The target is a tail assembly chaperone from an unclassified Yangvirus.

Target sequence: MASERYHVLPEGFPITTGAKLLRITEGAVDATVVAAGTPTEMRRLAAKLNAAEESLEKVKALAPEEPST

Starting antibody Fv, numbered sequentially along each chain: VH: QVQLVESGGGVVRPGRSLRLSCAASGFTFSNHDFNWVRQAPGKGLEWVAYIDSSGNIKYYRDSVKGRFTISRDDSKNTLYLQMNSLRTEDTAVYYCARYNLEPVDSEYATFIMDVWGLGTTVTVSS VL: DIVMTQSPLSLSVTPGEPASISCRSSQSLVDSDGLTFLDWYLQKPGHSPQLLIYLASNRFSGVPDRFSGSGSGTEYTLKISRVEAEDVGVYYCMQSRHGPPTFGQGTKLEIK

Every structure and binding outcome described here is computed rather than measured.

## Heavy Ser106 and light Gly99

What happens with arginine in place of heavy Ser106, in CDR-H3, and alanine in place of light Gly99, in CDR-L3?

Result: Predicted binding is improved, and this variant becomes the current lead. The serine's backbone hydrogen-bonds to target Arg5, whereas the arginine lies against that residue despite their like charges. Alanine, like glycine, only grazes target Phe13. Neither swap can be credited alone.

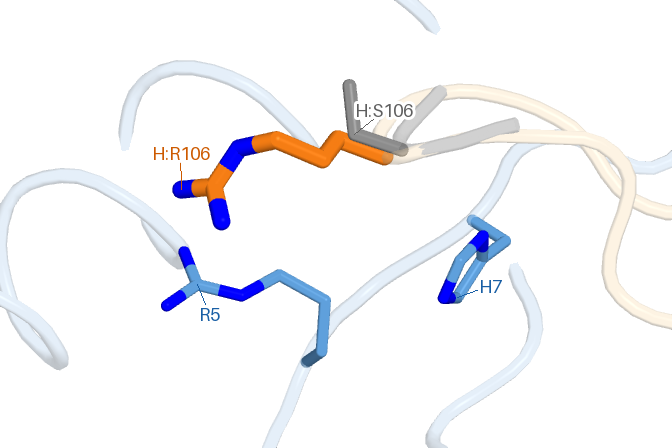
Arginine (orange) in place of heavy Ser106 (gray), with target Arg5 and His7 (blue). The close-ups each come from a single predicted structure, whose polar contacts are dashed; the discussion ignores those that don't recur across predictions.

## Heavy Thr28 and light Ser32

What about lysine in place of heavy Thr28, in CDR-H1, with isoleucine in place of light Ser32, in CDR-L1?

Result: Predicted binding is essentially unchanged, so the current lead stays. Threonine and lysine both merely brush target Asp30. Isoleucine makes fuller contact with target Pro39 than serine does, but both positions seem peripheral.

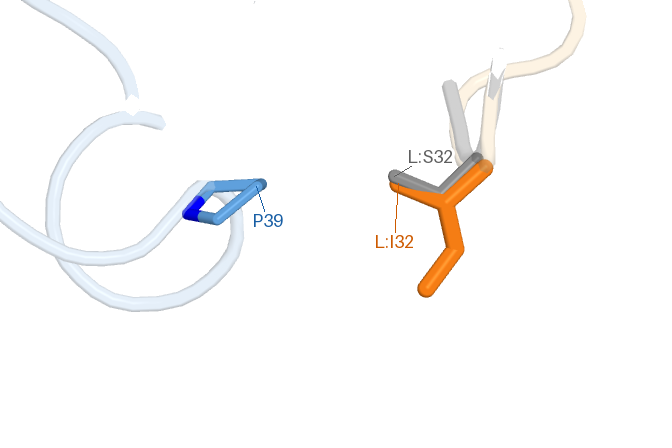
Isoleucine in place of light Ser32, with target Pro39.

## Light Asp33 and Leu35

How does CDR-L1 respond to threonine in place of light Asp33 and glycine in place of light Leu35?

Result: Predicted affinity is far lower. In the current lead, the aspartate forms a salt bridge with target Arg43 and the leucine rests on target Pro10. The variant cannot be placed reliably on the target, perhaps for want of the charge, the nonpolar side chain or both.

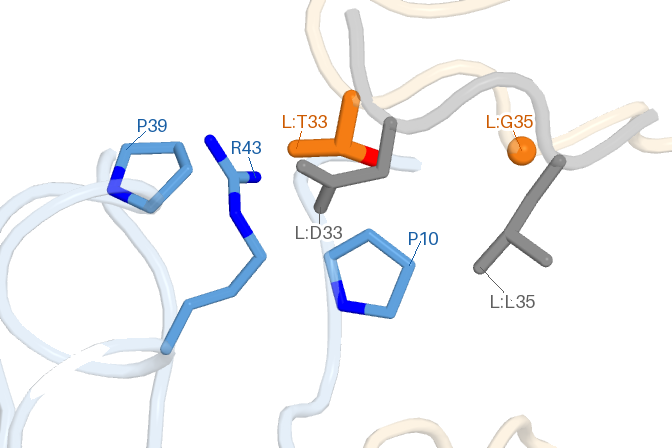
Threonine and glycine in place of light Asp33 and Leu35, with target Pro10, Pro39 and Arg43.

## Alanine at light 101

What does alanine do in place of light Pro101, in CDR-L3?

Result: The calculation disfavors it. Both residues sit against target Phe13, so the contacts do not explain the difference. Proline's ring restricts the backbone and may help shape this loop.

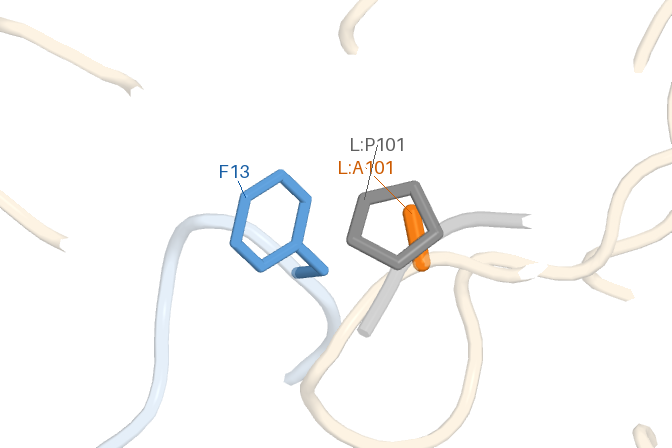
Alanine in place of light Pro101, with target Phe13.

## Glutamine at light 37

How does glutamine fare in place of light Phe37, in CDR-L1?

Result: Predicted binding is reduced. Phenylalanine covers target Pro10 and Gly12, while glutamine instead hydrogen-bonds to the backbone of target Glu11. That bond apparently cannot make up for a flat, nonpolar ring against this loop.

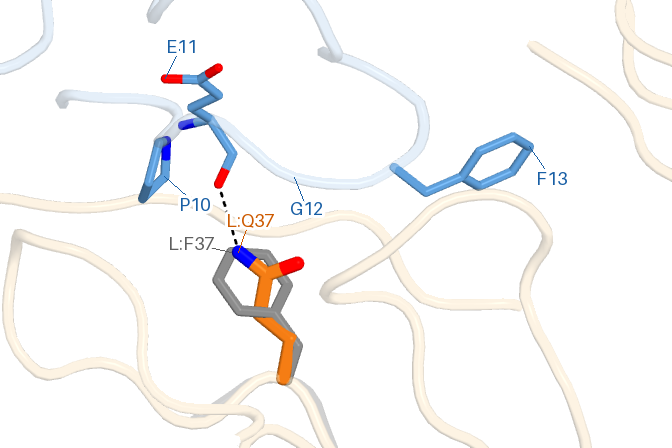
Glutamine in place of light Phe37, with target Pro10, Glu11, Gly12 and Phe13.

## Heavy Tyr99 and Arg106

Within CDR-H3, what follows from alanine in place of heavy Tyr99 and leucine in place of heavy Arg106?

Result: The pair is expected to reduce affinity. Tyrosine presses on target Phe13 and Pro14, but alanine makes no lasting contact. Leucine trades arginine's packing on target Arg5 for a hydrogen bond from its own backbone. The missing ring is a plausible cause, though neither swap is tested alone.

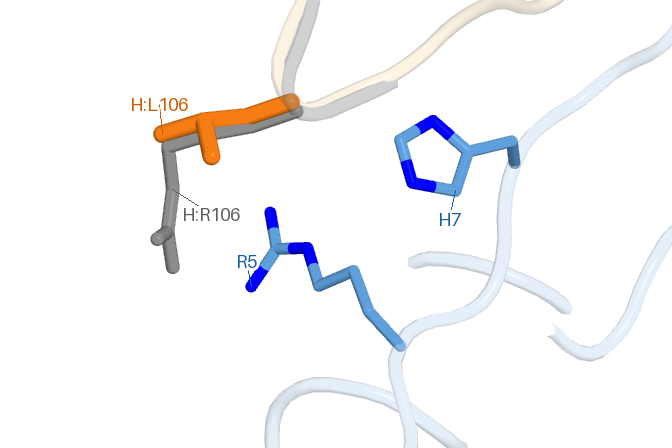
Leucine in place of heavy Arg106, with target Arg5 and His7.

## Leucine at light 101

What if a larger side chain, leucine, stands in place of light Pro101?

Result: Predicted affinity is lower. Leucine still meets target Phe13, as proline and alanine do. With both a smaller and a larger replacement disfavored, proline's shape or rigidity probably matters more than bulk.

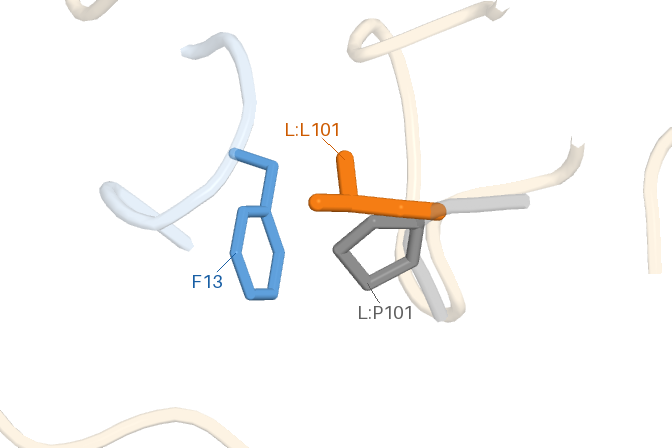
Leucine in place of light Pro101, with target Phe13.

## Light Phe37 and Ser96

What comes of tyrosine in place of light Phe37, together with aspartate in place of light Ser96 in CDR-L3?

Result: This variant is disfavored by the calculation. The antibody adopts a different pose, giving up phenylalanine's contact with target Pro10 and Gly12 and serine's backbone-to-backbone hydrogen bond with target Phe13. Both new residues lie against target Thr16, to which the aspartate's backbone also hydrogen-bonds. The shift makes their separate effects hard to judge.

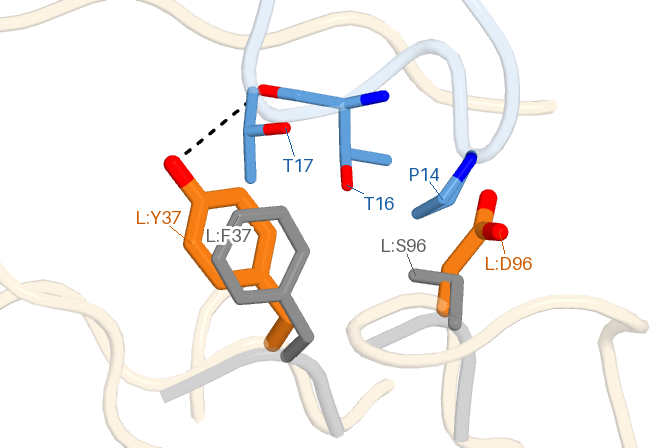
Tyrosine and aspartate in place of light Phe37 and Ser96, with the old binder overlaid on the new pose beside target Pro14, Thr16 and Thr17.

## Tyrosine at light 37

And what does tyrosine in place of light Phe37 do by itself?

Result: Predicted binding is sharply reduced. No dependable pose emerges, although the swap adds only a hydroxyl to the ring covering target Pro10 and Gly12. Taken with glutamine, this suggests a site poorly suited to polar groups.

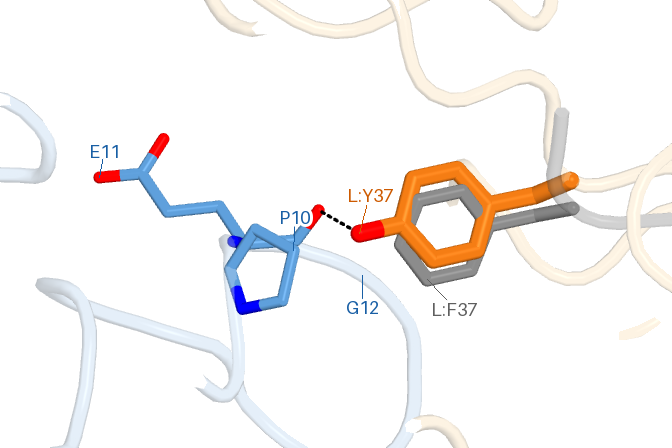
Tyrosine in place of light Phe37, with target Pro10, Glu11 and Gly12.

## Tyrosine at heavy 111

How does the same chemistry play out in CDR-H3, with tyrosine in place of heavy Phe111?

Result: Predicted affinity is higher, and the swap joins the current lead. Either ring nestles against target Leu9, Pro14 and Ile15, and heavy Tyr108 now also reaches target Pro10. This site seems to have room for the hydroxyl, and the benefit may come from a subtle resettling of the loop.

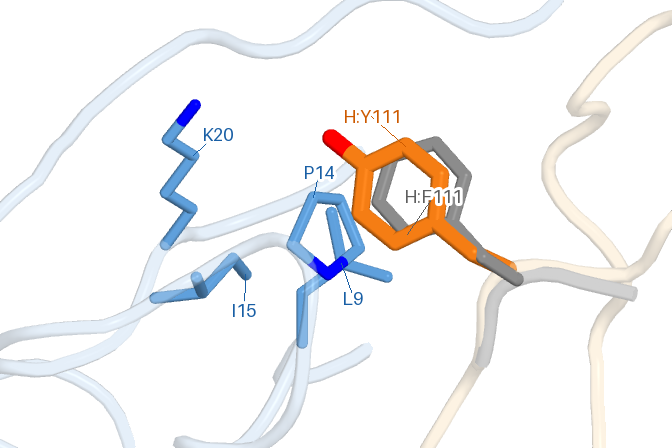
Tyrosine in place of heavy Phe111, with target Leu9, Pro14, Ile15 and Lys20.

## Lysine at light 97

What is the effect of lysine in place of light Arg97, in CDR-L3?

Result: The swap is expected to reduce affinity. Arginine skims target Glu11, Gly12 and Phe13, and lysine, equally charged, skims only the glycine and phenylalanine. Elsewhere, heavy Ala109 gains packing on target Leu9, while light Asp33 loses packing on target Arg43. These contacts offer no clear explanation.

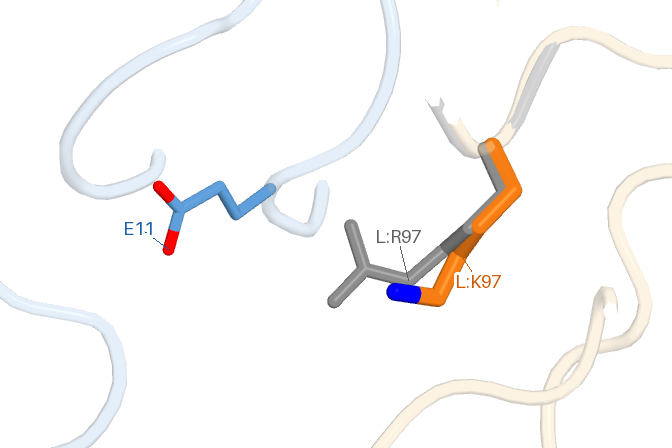
Lysine in place of light Arg97, with target Glu11.

## Lysine at heavy 59

In CDR-H2, what happens with lysine in place of heavy Tyr59?

Result: The calculation strongly disfavors it. Lysine keeps the contact with target Phe13 and the hydrogen bond to target Thr16, and adds a bond to the backbone of target Pro14. However, it no longer packs against that threonine, and light Ala99 loses the packing it has by now on target Phe13. A broad ring may support this patch better than a flexible, charged chain.

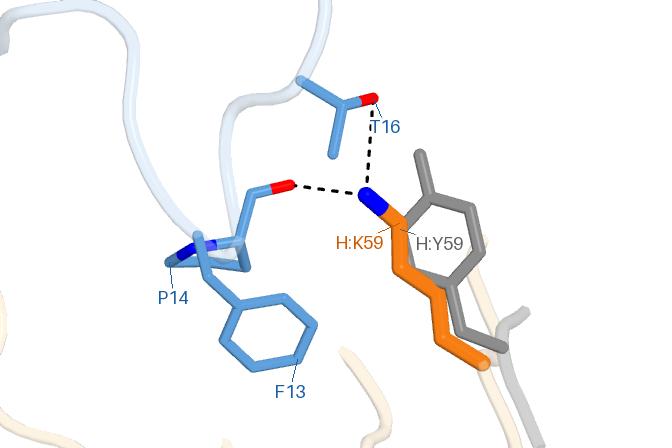
Lysine in place of heavy Tyr59, with target Phe13, Pro14 and Thr16.

## Leucine at heavy 108

How does leucine perform in place of heavy Tyr108, in CDR-H3?

Result: Predicted affinity is much lower. Leucine retains contact with target Val8 and Pro10 and reaches target Arg43, but the backbones of heavy 108 and Asp105 stop hydrogen-bonding to target His7. Heavy Leu101 and Pro103 also lose their packing on target Leu22 and Ile24, respectively. The loop appears to shift, and new contacts with target Val29 and Ala46 do not compensate.

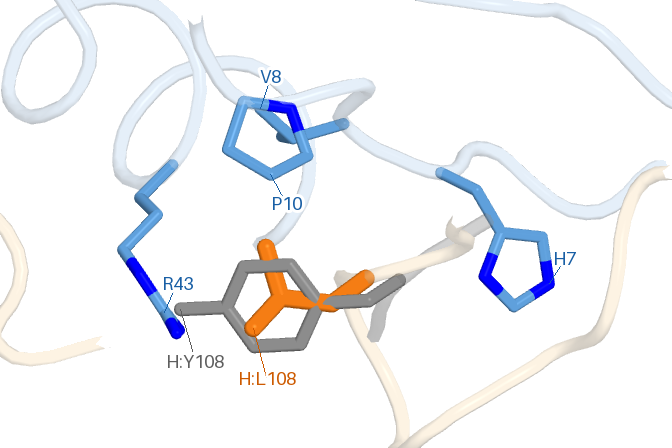
Leucine in place of heavy Tyr108, with target His7, Val8, Pro10 and Arg43.

## Asparagine at light 31

What changes with asparagine in place of light Asp31, in CDR-L1?

Result: This swap is expected to enhance affinity and is carried into the current lead. Aspartate scarcely reaches target Pro10 and Glu11, whereas asparagine hydrogen-bonds to that glutamate's backbone. A neutral hydrogen-bond donor probably suits this acidic neighbor better, even though light Asp33 loses packing on target Arg43 and light Phe37 on target Pro10.

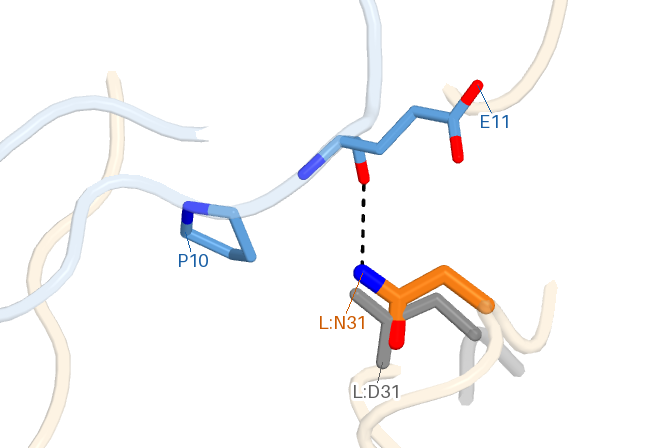
Asparagine in place of light Asp31, with target Pro10 and Glu11.

## Glutamate at heavy 108

What about glutamate in place of heavy Tyr108?

Result: Predicted binding is greatly reduced. The backbone hydrogen bond to target His7 survives, and heavy Pro103 gains contact with that histidine, but tyrosine's packing on target Val8 and Pro10 disappears. Leucine keeps that packing and glutamate keeps the bond, so tyrosine's advantage may lie in supporting both.

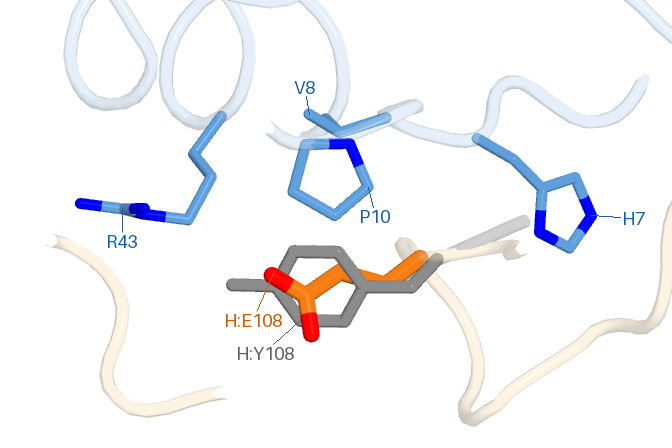
Glutamate in place of heavy Tyr108, with target His7, Val8, Pro10 and Arg43.

## What the predictions favor

The best variant overall combines heavy Arg106 and Tyr111 with light Asn31 and Ala99. Its predicted binding is far better than the starting antibody's, and its interface is modelled with confidence.

Final sequence: VH: QVQLVESGGGVVRPGRSLRLSCAASGFTFSNHDFNWVRQAPGKGLEWVAYIDSSGNIKYYRDSVKGRFTISRDDSKNTLYLQMNSLRTEDTAVYYCARYNLEPVDREYATYIMDVWGLGTTVTVSS VL: DIVMTQSPLSLSVTPGEPASISCRSSQSLVNSDGLTFLDWYLQKPGHSPQLLIYLASNRFSGVPDRFSGSGSGTEYTLKISRVEAEDVGVYYCMQSRHAPPTFGQGTKLEIK

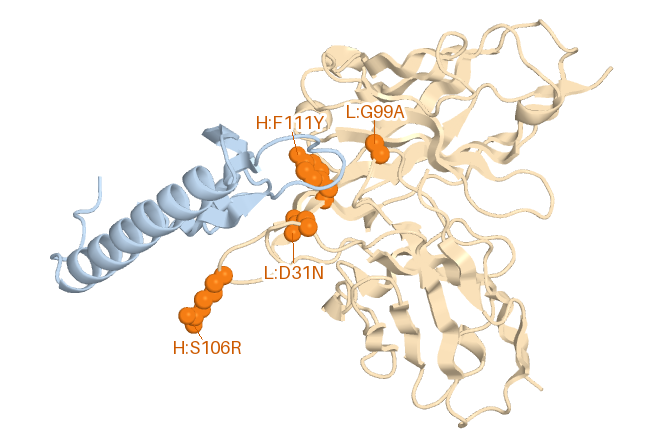
The final complex, with the target pale blue, the binder pale orange and side chains that differ from the start as orange spheres.

The predictions favor rings around the target loop from Pro10 to Ile15. Heavy Trp47, Tyr50, Tyr59 and Tyr99 and light Pro101 surround target Phe13, while heavy Tyr111 covers target Leu9, Pro14 and Ile15. Among the residues compared, tyrosine is preferred at heavy 59, 108 and 111, phenylalanine at light 37, arginine at light 97 and proline at light 101.

The favored model also has the backbone of heavy 105 to 109 hydrogen-bonded along the target strand at Arg5, His7 and Val8. A neutral amide at light 31 meets the backbone of target Glu11, an acid at light 33 pairs with target Arg43, and light Leu35 rests on target Pro10.

The calculations argue against exchanging the tested rings for small or flexible side chains, putting polar groups at light 37, or removing light Asp33 and Leu35 together. An added hydrogen bond is favored where the rings stay in place, but does not appear to repay the loss of one.